Q: The target is the bacterial general stress protein CsbD: MDKNIFKGKWNQLKGESKKKWSKLTDDDLQSIDGDRDKLVGKIQERYGKERDEAEKEVNTWESEQNR

The starting antibody Fv, numbered sequentially along each of its heavy (HC) and light (LC) chains, is: VH: QVQLPESGPRLVKPSETLSLTCSVSGESISISGHYWTWIRQHPGKGLEWIGNIFYSGYTNYSPSLKTRLTISIDTSKNQFYLRLNSATAADTAVYYCARLKLIEYSSSYYGTGMDVWGQGTTVTVSS VL: DIVMTQSPLSLPVTPGEPASISCRSSQSLKYSDGSNYLDWYLQKPGQSPQLLIYLASKRFSGVPDRFSGSGSGTYFTLKISRVEAEDVGVYYCMQSRRRPYTFGQGTKVEIK

Computed backbone of the complex, before any changes:
């Protein structure tokens, strides 16, 4: 998903992201504030995933949001 | 101050298991954003990444060692461990534990760095 | 695996002179956010490695400002503006862009 599109859709995506990654806190979601790169970083922090894996999960999840 | 002393037998016989302990002091091992890492340095050579573990038990292994390698963690003892089965002379090295820290540089940027290292322990694999 | 190649492998220096070490990766170390996952480490004689630079250009806390990192993609440089006697040791670049994480061969910096 384009970073500008992701940012513009964040209010819609925020609830779905917490469902997918339940270890994300409300403070994490506020800090992300539509920044896709920050979402990837918070997934790394909370789940111990490396950047490649976290980015792959976000890519897959984004494709699921269009379905 | 965070310290990461390594411990374990210094001499291992071929075909036996190389086992090391890293004892974390100065902070809890159960901290988000920290990856507990094993690195080794062969005689007269450079550094080799072995693998790491997150406090949840999630592991990442070097593919070249994966079939012989187990990294584990005990949060109650504040320790993580290296086991390398079927040791050979090629496993002779100085072994380091290190903390790979997820570093938030700015509001949108994250990096990583091994910011704390143990002092290293020499393991020799020999008859 | 991403291969990291350092140059030179040996670097004799005179104190007070600048020094430069290069590191080349077989693949780009750049992520989608524009950052480059390249670290520099120093291993002083008889010591464990210590972090100098992360994200190609960010000095780690407590590292003197005579150390600077630059570069992007596949080519990176560590510079020491004025070498001091305490700067001797082996310098390693490392990539954390893709597993397995890999180091350069090291550059031995020593006083002439």
């Amino acid at each position: 998903m384009d970073k500008n599109i992701f940012k513009g859709k964040w209010n819609q995506l925020k609830g779905e992201s917490k469902k997918k990654w339940s270890k994300l806190t409300d403070d994490d979601l506020q800090s992300i504030d539509g920044d896709r790169d920050k979402l990837v970083g918070k997934i790394q922090e909370r789940y111990g995933k490396e950047r490649d894996e976290a980015e792959k999960e976000v890519n897959t999840w984004e494709s699921e949001q269009n379905r | 101050q965070v310290q990461l002393p390594e411990s374990g037998p210094r001499l291992v016989k071929p075909s036996e298991t190389l086992s090391l302990t890293c004892s974390v002091s100065g902070e809890s091992i159960s901290i988000s954003g920290h990856y507990w890492t094993w690195i080794r340095q062969h005689p007269g050579k450079g550094l080799e990444w072995i693998g790491n573990i997150f406090y949840s038990g999630y592991t990442n292994y070097s593919p070249s060692l994966k079939t012989r390698l187990t990294i584990s963690i005990d949060t109650s003892k504040n320790q993580f461990y290296l086991r390398l089965n079927s040791a050979t002379a090629a496993d002779t090295a100085v072994y380091y534990c290190a903390r790979l820290k997820l570093i938030e540089y700015s509001s949108s940027y994250y990096g990583t760095g091994m910011d704390v290292w143990g002092q290293g322990t020499t393991v020799t694999v020999s008859s | 695996d991403i291969v990291m190649t350092q140059s030179p492998l040996s670097l004799p220096v005179t104190p007070g002179e600048p020094a430069s070490i290069s590191c080349r990766s077989s693949q780009s170390l750049k992520y989608s956010d524009g950052s480059n996952y390249l670290d520099w480490y120093l291993q002083k004689p008889g010591q464990s490695p210590q972090l100098l630079i992360y994200l190609a250009s960010k000095r780690f806390s407590g590292v003197p400002d005579r150390f600077s990192g630059s570069g992007s993609g596949t080519y990176f440089t560590l510079k020491i503006s004025r070498v001091e006697a305490e700067d001797v040791g082996v310098y390693y670049c490392m990539q954390s862009r893709r597993r397995p994480y890999t180091f350069g061969q090291g550059t031995k910096v020593e006083i002439k």

A: All structures and outcomes here are computed predictions, not measurements.

Q: HC Y35 lies against target G48 and K49 and hydrogen-bonds to the backbones of Q44 and K49. Does Y to H at position 35 compromise binding?

A: No, it is a predicted improvement and becomes the running best. Histidine rests on G48 and hydrogen-bonds to its backbone, while HC S32 gains a bond to target R46. The smaller ring may fit this target loop better.

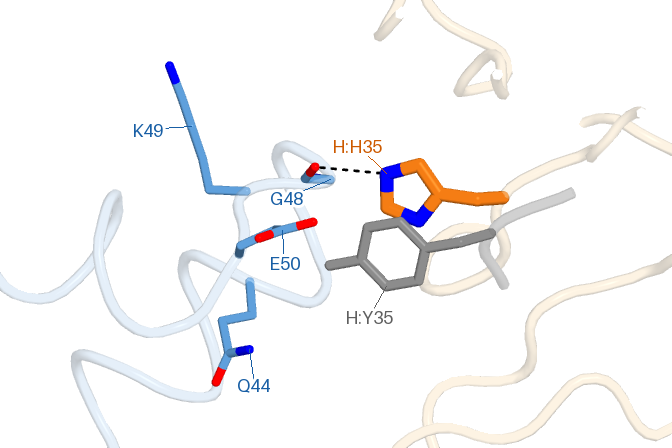
HC Y to H at position 35, with the old side chain gray, the new one orange, and target Q44, G48, K49 and E50 blue. Here and below, any dashes link polar atoms that lie close in one sampled model; the text goes by what most predictions agree on, which may be fewer bonds.

Q: HC Y55 grazes target R46, and HC E104 has no steady contact. What is the net effect of Y to K at position 55 with E to D at position 104?

A: A predicted net loss. The mutant cannot be placed reliably on the target, so contacts cannot explain it, and neither substitution can be singled out.

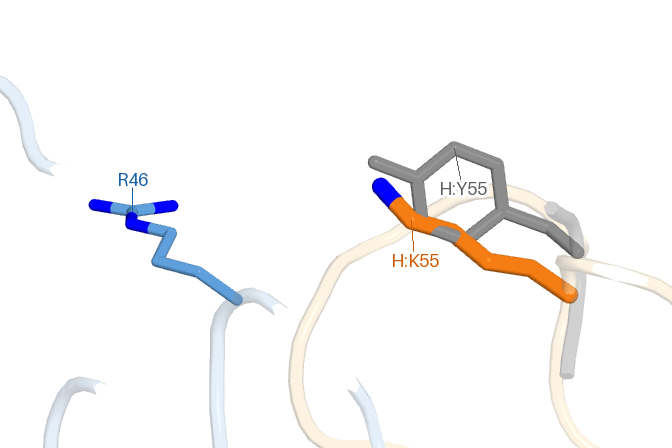
HC Y to K at position 55, with target R46.

Q: HC G111 makes no stable contact. Does G to N at position 111 weaken or strengthen the grip?

A: It strengthens the modelled grip and is kept. Asparagine only brushes target Q44, K49 and E50, but HC S107 and S108 switch their hydrogen bonds to target D35 and R51. Replacing flexible glycine may settle the binder's loop.

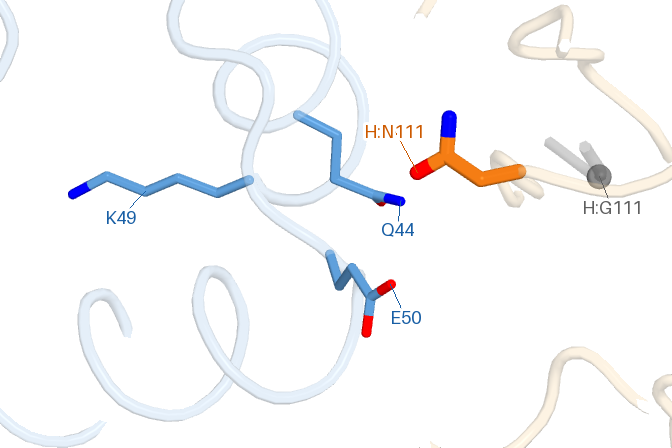
HC G to N at position 111, with target Q44, K49 and E50.

Q: LC K58 has no steady target partner. Verdict on K to N at position 58?

A: Strongly detrimental in the prediction. Asparagine finds no partner either. HC S32 loses contact with target E45, which hardly explains so large a drop.

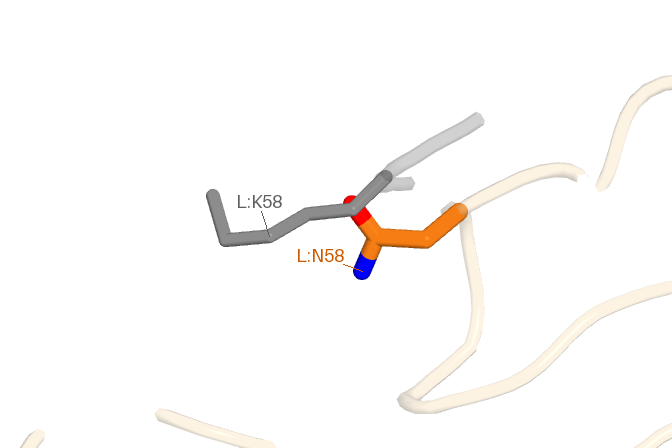
LC K to N at position 58, with no target residue close enough to draw.

Q: HC S108 hydrogen-bonds to target R51, and LC Y31 leans on it. Can a mutant with HC S to L at position 108 and LC Y to I at position 31 out-bind the running best?

A: No, it is predicted to fall short. Leucine meets target D37, isoleucine scarcely reaches R51, and LC D33 loses its salt bridge to R51. A looser hold on that arginine is plausibly responsible, though neither substitution is isolated.

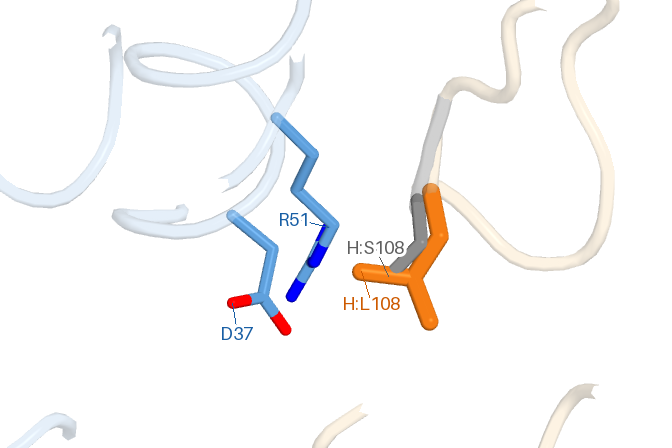
HC S to L at position 108, with target D37 and R51.

Q: LC Y37 hydrogen-bonds to target R51. Does Y to R at position 37 compromise binding?

A: Yes, predicted binding suffers badly, and no dependable bound arrangement emerges. Placing a positive charge beside R51 may cause repulsion.

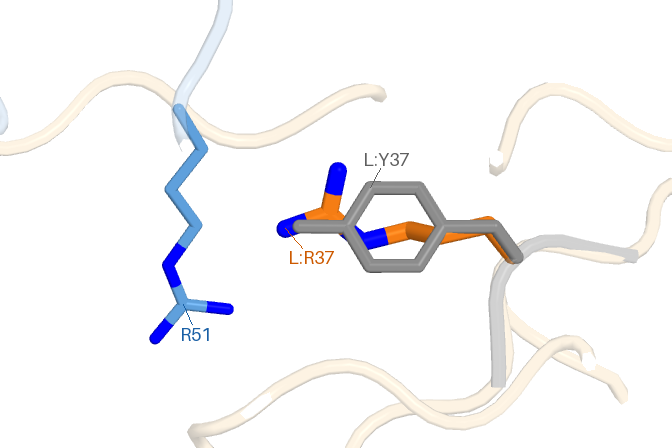
LC Y to R at position 37, laid onto the earlier design's pose, with target R51.

Q: HC L102 nestles against target Q44 and E45. What is the net effect of L to Q at position 102?

A: A large computed loss. Glutamine makes no lasting contact, and the backbone bond between HC G33 and target E45 disappears. Leucine's nonpolar shape probably suits this helix surface better than a polar amide does.

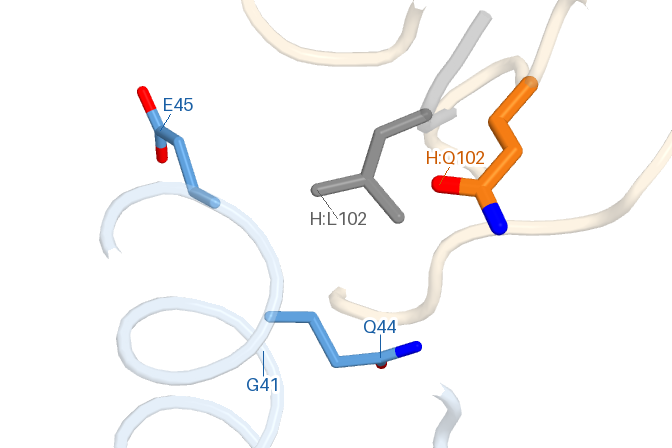
HC L to Q at position 102, with target G41, Q44 and E45.

Q: HC S107 hydrogen-bonds to target D35 and touches K38. Does S to Y at position 107 weaken or strengthen the grip?

A: It greatly weakens the predicted grip. Tyrosine still touches K38 but loses the D35 bond, and HC L102 slips off target Q44. A small hydroxyl side chain seems to fit where a bulky ring disturbs its neighbours.

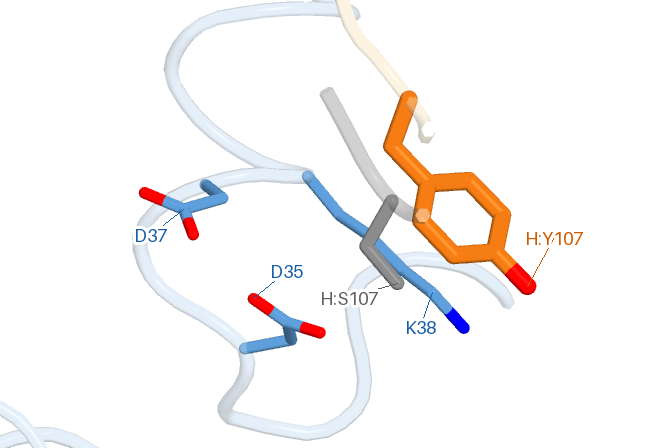
HC S to Y at position 107, with target D35, D37 and K38.

Q: LC Y101 presses against target E50 and hydrogen-bonds to it. Verdict on Y to M at position 101?

A: Highly detrimental, as modelled. Both contacts vanish, probably because methionine offers neither a hydroxyl for the carboxylate nor a flat ring to support the side chain.

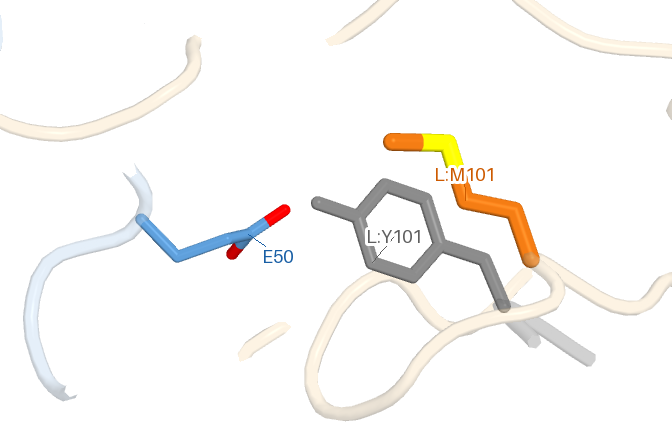
LC Y to M at position 101, with target E50.

Q: HC K101 has no consistent target contact. Can K to L at position 101 out-bind the running best?

A: Yes, it is predicted to, and it is carried forward. Leucine has no steady contact either, so the interface contacts leave this gain unexplained.

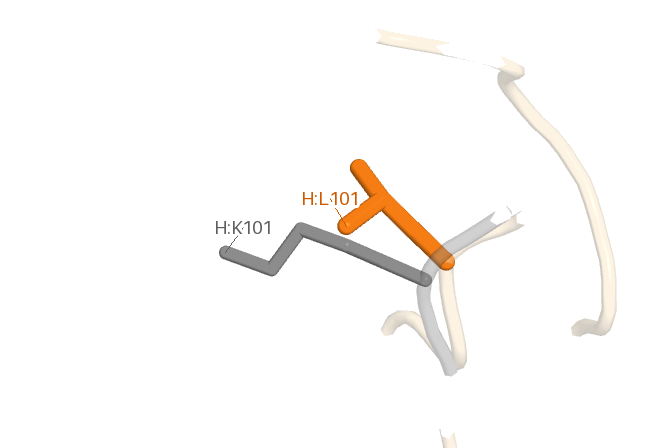
HC K to L at position 101, with no target residue near enough to show.

Q: LC Y37 hydrogen-bonds to target R51, and LC R97 forms a salt bridge with target D52. Does Y to P at position 37 with R to K at position 97 compromise binding?

A: No, predicted binding roughly matches the running best, which stays unchanged. Lysine preserves the bridge, proline gives up R51, and LC R98 loses its own bridge to D52. A new bond from HC S32 to the backbone of target E45 may partly compensate.

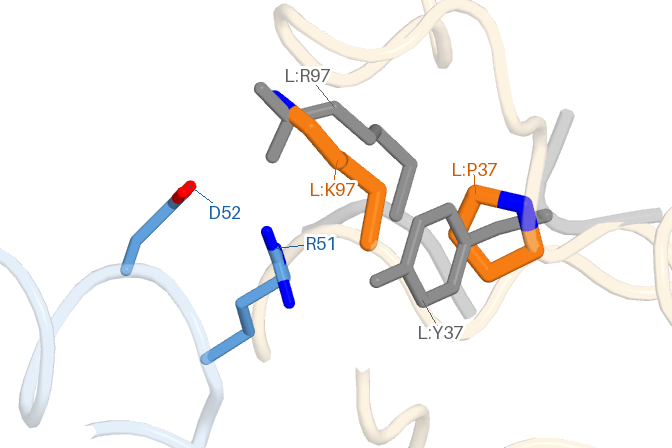
LC Y to P at position 37 and R to K at position 97, with target R51 and D52.

Q: HC L102 still sits against target Q44 and E45. What is the net effect of L to Y at position 102?

A: A steep loss in predicted binding. Tyrosine touches E45 and bonds to the backbone of target G41, but HC E104, S107 and Y109 lose their respective links to target K38, D35 and Q44. The larger ring may displace the rest of the binder's loop.

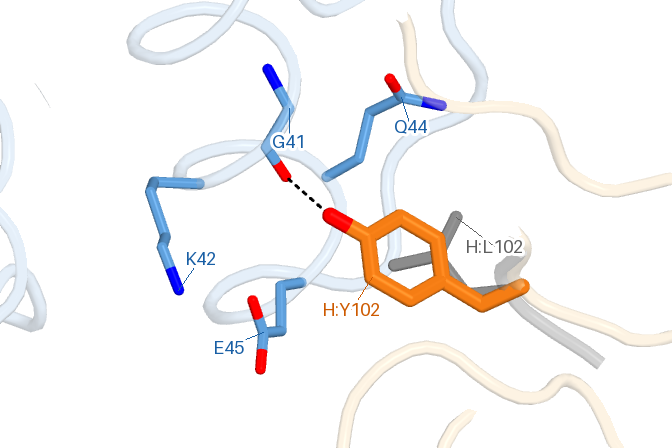
HC L to Y at position 102, with target G41, K42, Q44 and E45.

Q: HC Y109 covers target G41, and its backbone hydrogen-bonds to target Q44. Does Y to Q at position 109 weaken or strengthen the grip?

A: The computed grip is far weaker. Glutamine holds no steady contact, the binder shifts, and links to target K38 and D35 break. Glycine leaves an open patch on a helix, which a broad ring probably fills well.

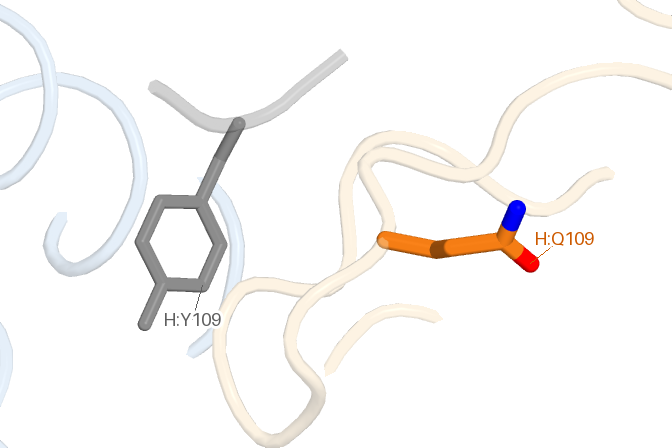
HC Y to Q at position 109, with the old binder laid onto the new pose and no target residue close enough to draw.

Q: HC Y58 touches target G48 and hydrogen-bonds to E53, while LC Y37 bonds to target R51. Verdict on HC Y to K at position 58 with LC Y to M at position 37?

A: Beneficial in the prediction, so both are kept. Lysine only skims target Y47, G48 and E53, and methionine has no stable contact. Attraction between lysine and E53 might help, but the contacts show no clear cause, and neither substitution can take sole credit.

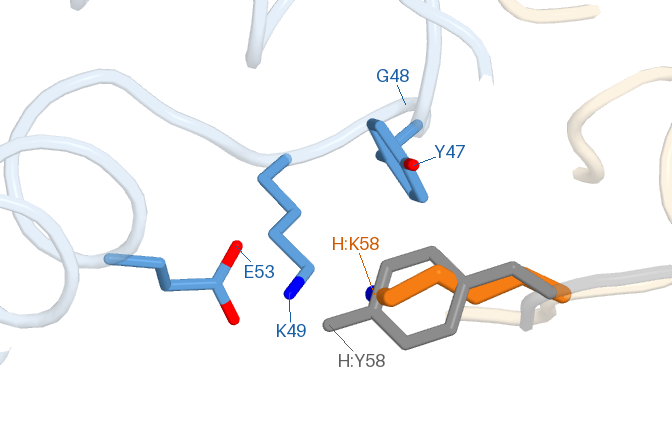
HC Y to K at position 58, with target Y47, G48, K49 and E53.

Q: HC G33 shares a backbone-to-backbone hydrogen bond with target E45, and HC L102 contacts target Q44 and E45. Can G to N at position 33 with L to V at position 102 out-bind the running best?

A: No, it is expected to fall far short. Asparagine touches E45 without the backbone bond, valine loses contact, and HC S32 releases target E45 and R46. Valine may be too short or asparagine too bulky; their effects cannot be separated.

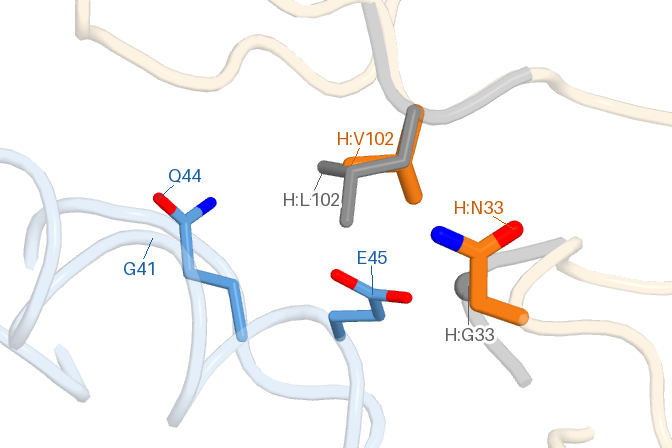
HC G to N at position 33 and L to V at position 102, with target G41, Q44 and E45.

Q: Which design is best overall?

A: The one carrying HC H35, K58, L101 and N111 with LC M37. It is predicted to bind far better than the start, with a confidently modelled interface: VH: QVQLPESGPRLVKPSETLSLTCSVSGESISISGHHWTWIRQHPGKGLEWIGNIFYSGKTNYSPSLKTRLTISIDTSKNQFYLRLNSATAADTAVYYCARLLLIEYSSSYYNTGMDVWGQGTTVTVSS VL: DIVMTQSPLSLPVTPGEPASISCRSSQSLKYSDGSNMLDWYLQKPGQSPQLLIYLASKRFSGVPDRFSGSGSGTYFTLKISRVEAEDVGVYYCMQSRRRPYTFGQGTKVEIK

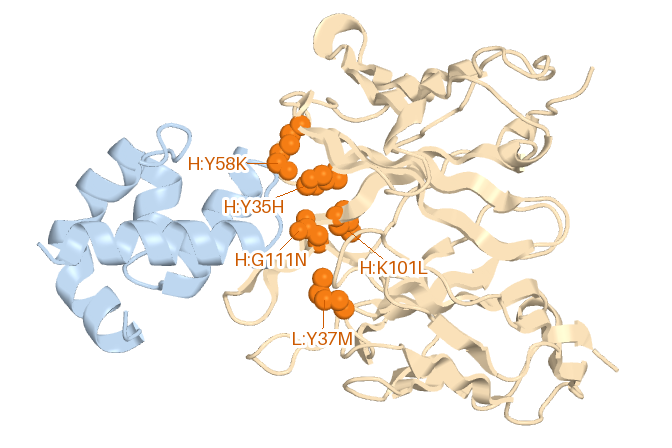
The final complex, with the target pale blue, the binder pale orange, and side chains that differ from the start as orange spheres.

Q: What does this target want from a binder?

A: Along the target helix from G41 to R46, the predictions favor a close fit: leucine at HC 102, an aromatic ring at HC 109, and small HC S32 and G33. Nearby, compact HC S107 bonds to target D35, acidic HC E104 pairs with target K38, and the rings of HC H35 and F54 cover target G48.

They also favor complementary chemistry across target E50 to E53. Positive side chains at LC 97 to 99 meet the acids, LC D33 and Y31 hold target R51, and LC Y101 gives target E50 a ring and a hydroxyl.

They disfavor changing the size or polarity of HC L102, adding bulk at HC 107, and removing the tyrosines at HC 109 or LC 101. LC 37 can lose its tyrosine, at least alongside other substitutions, but arginine there, beside target R51, is predicted to be costly.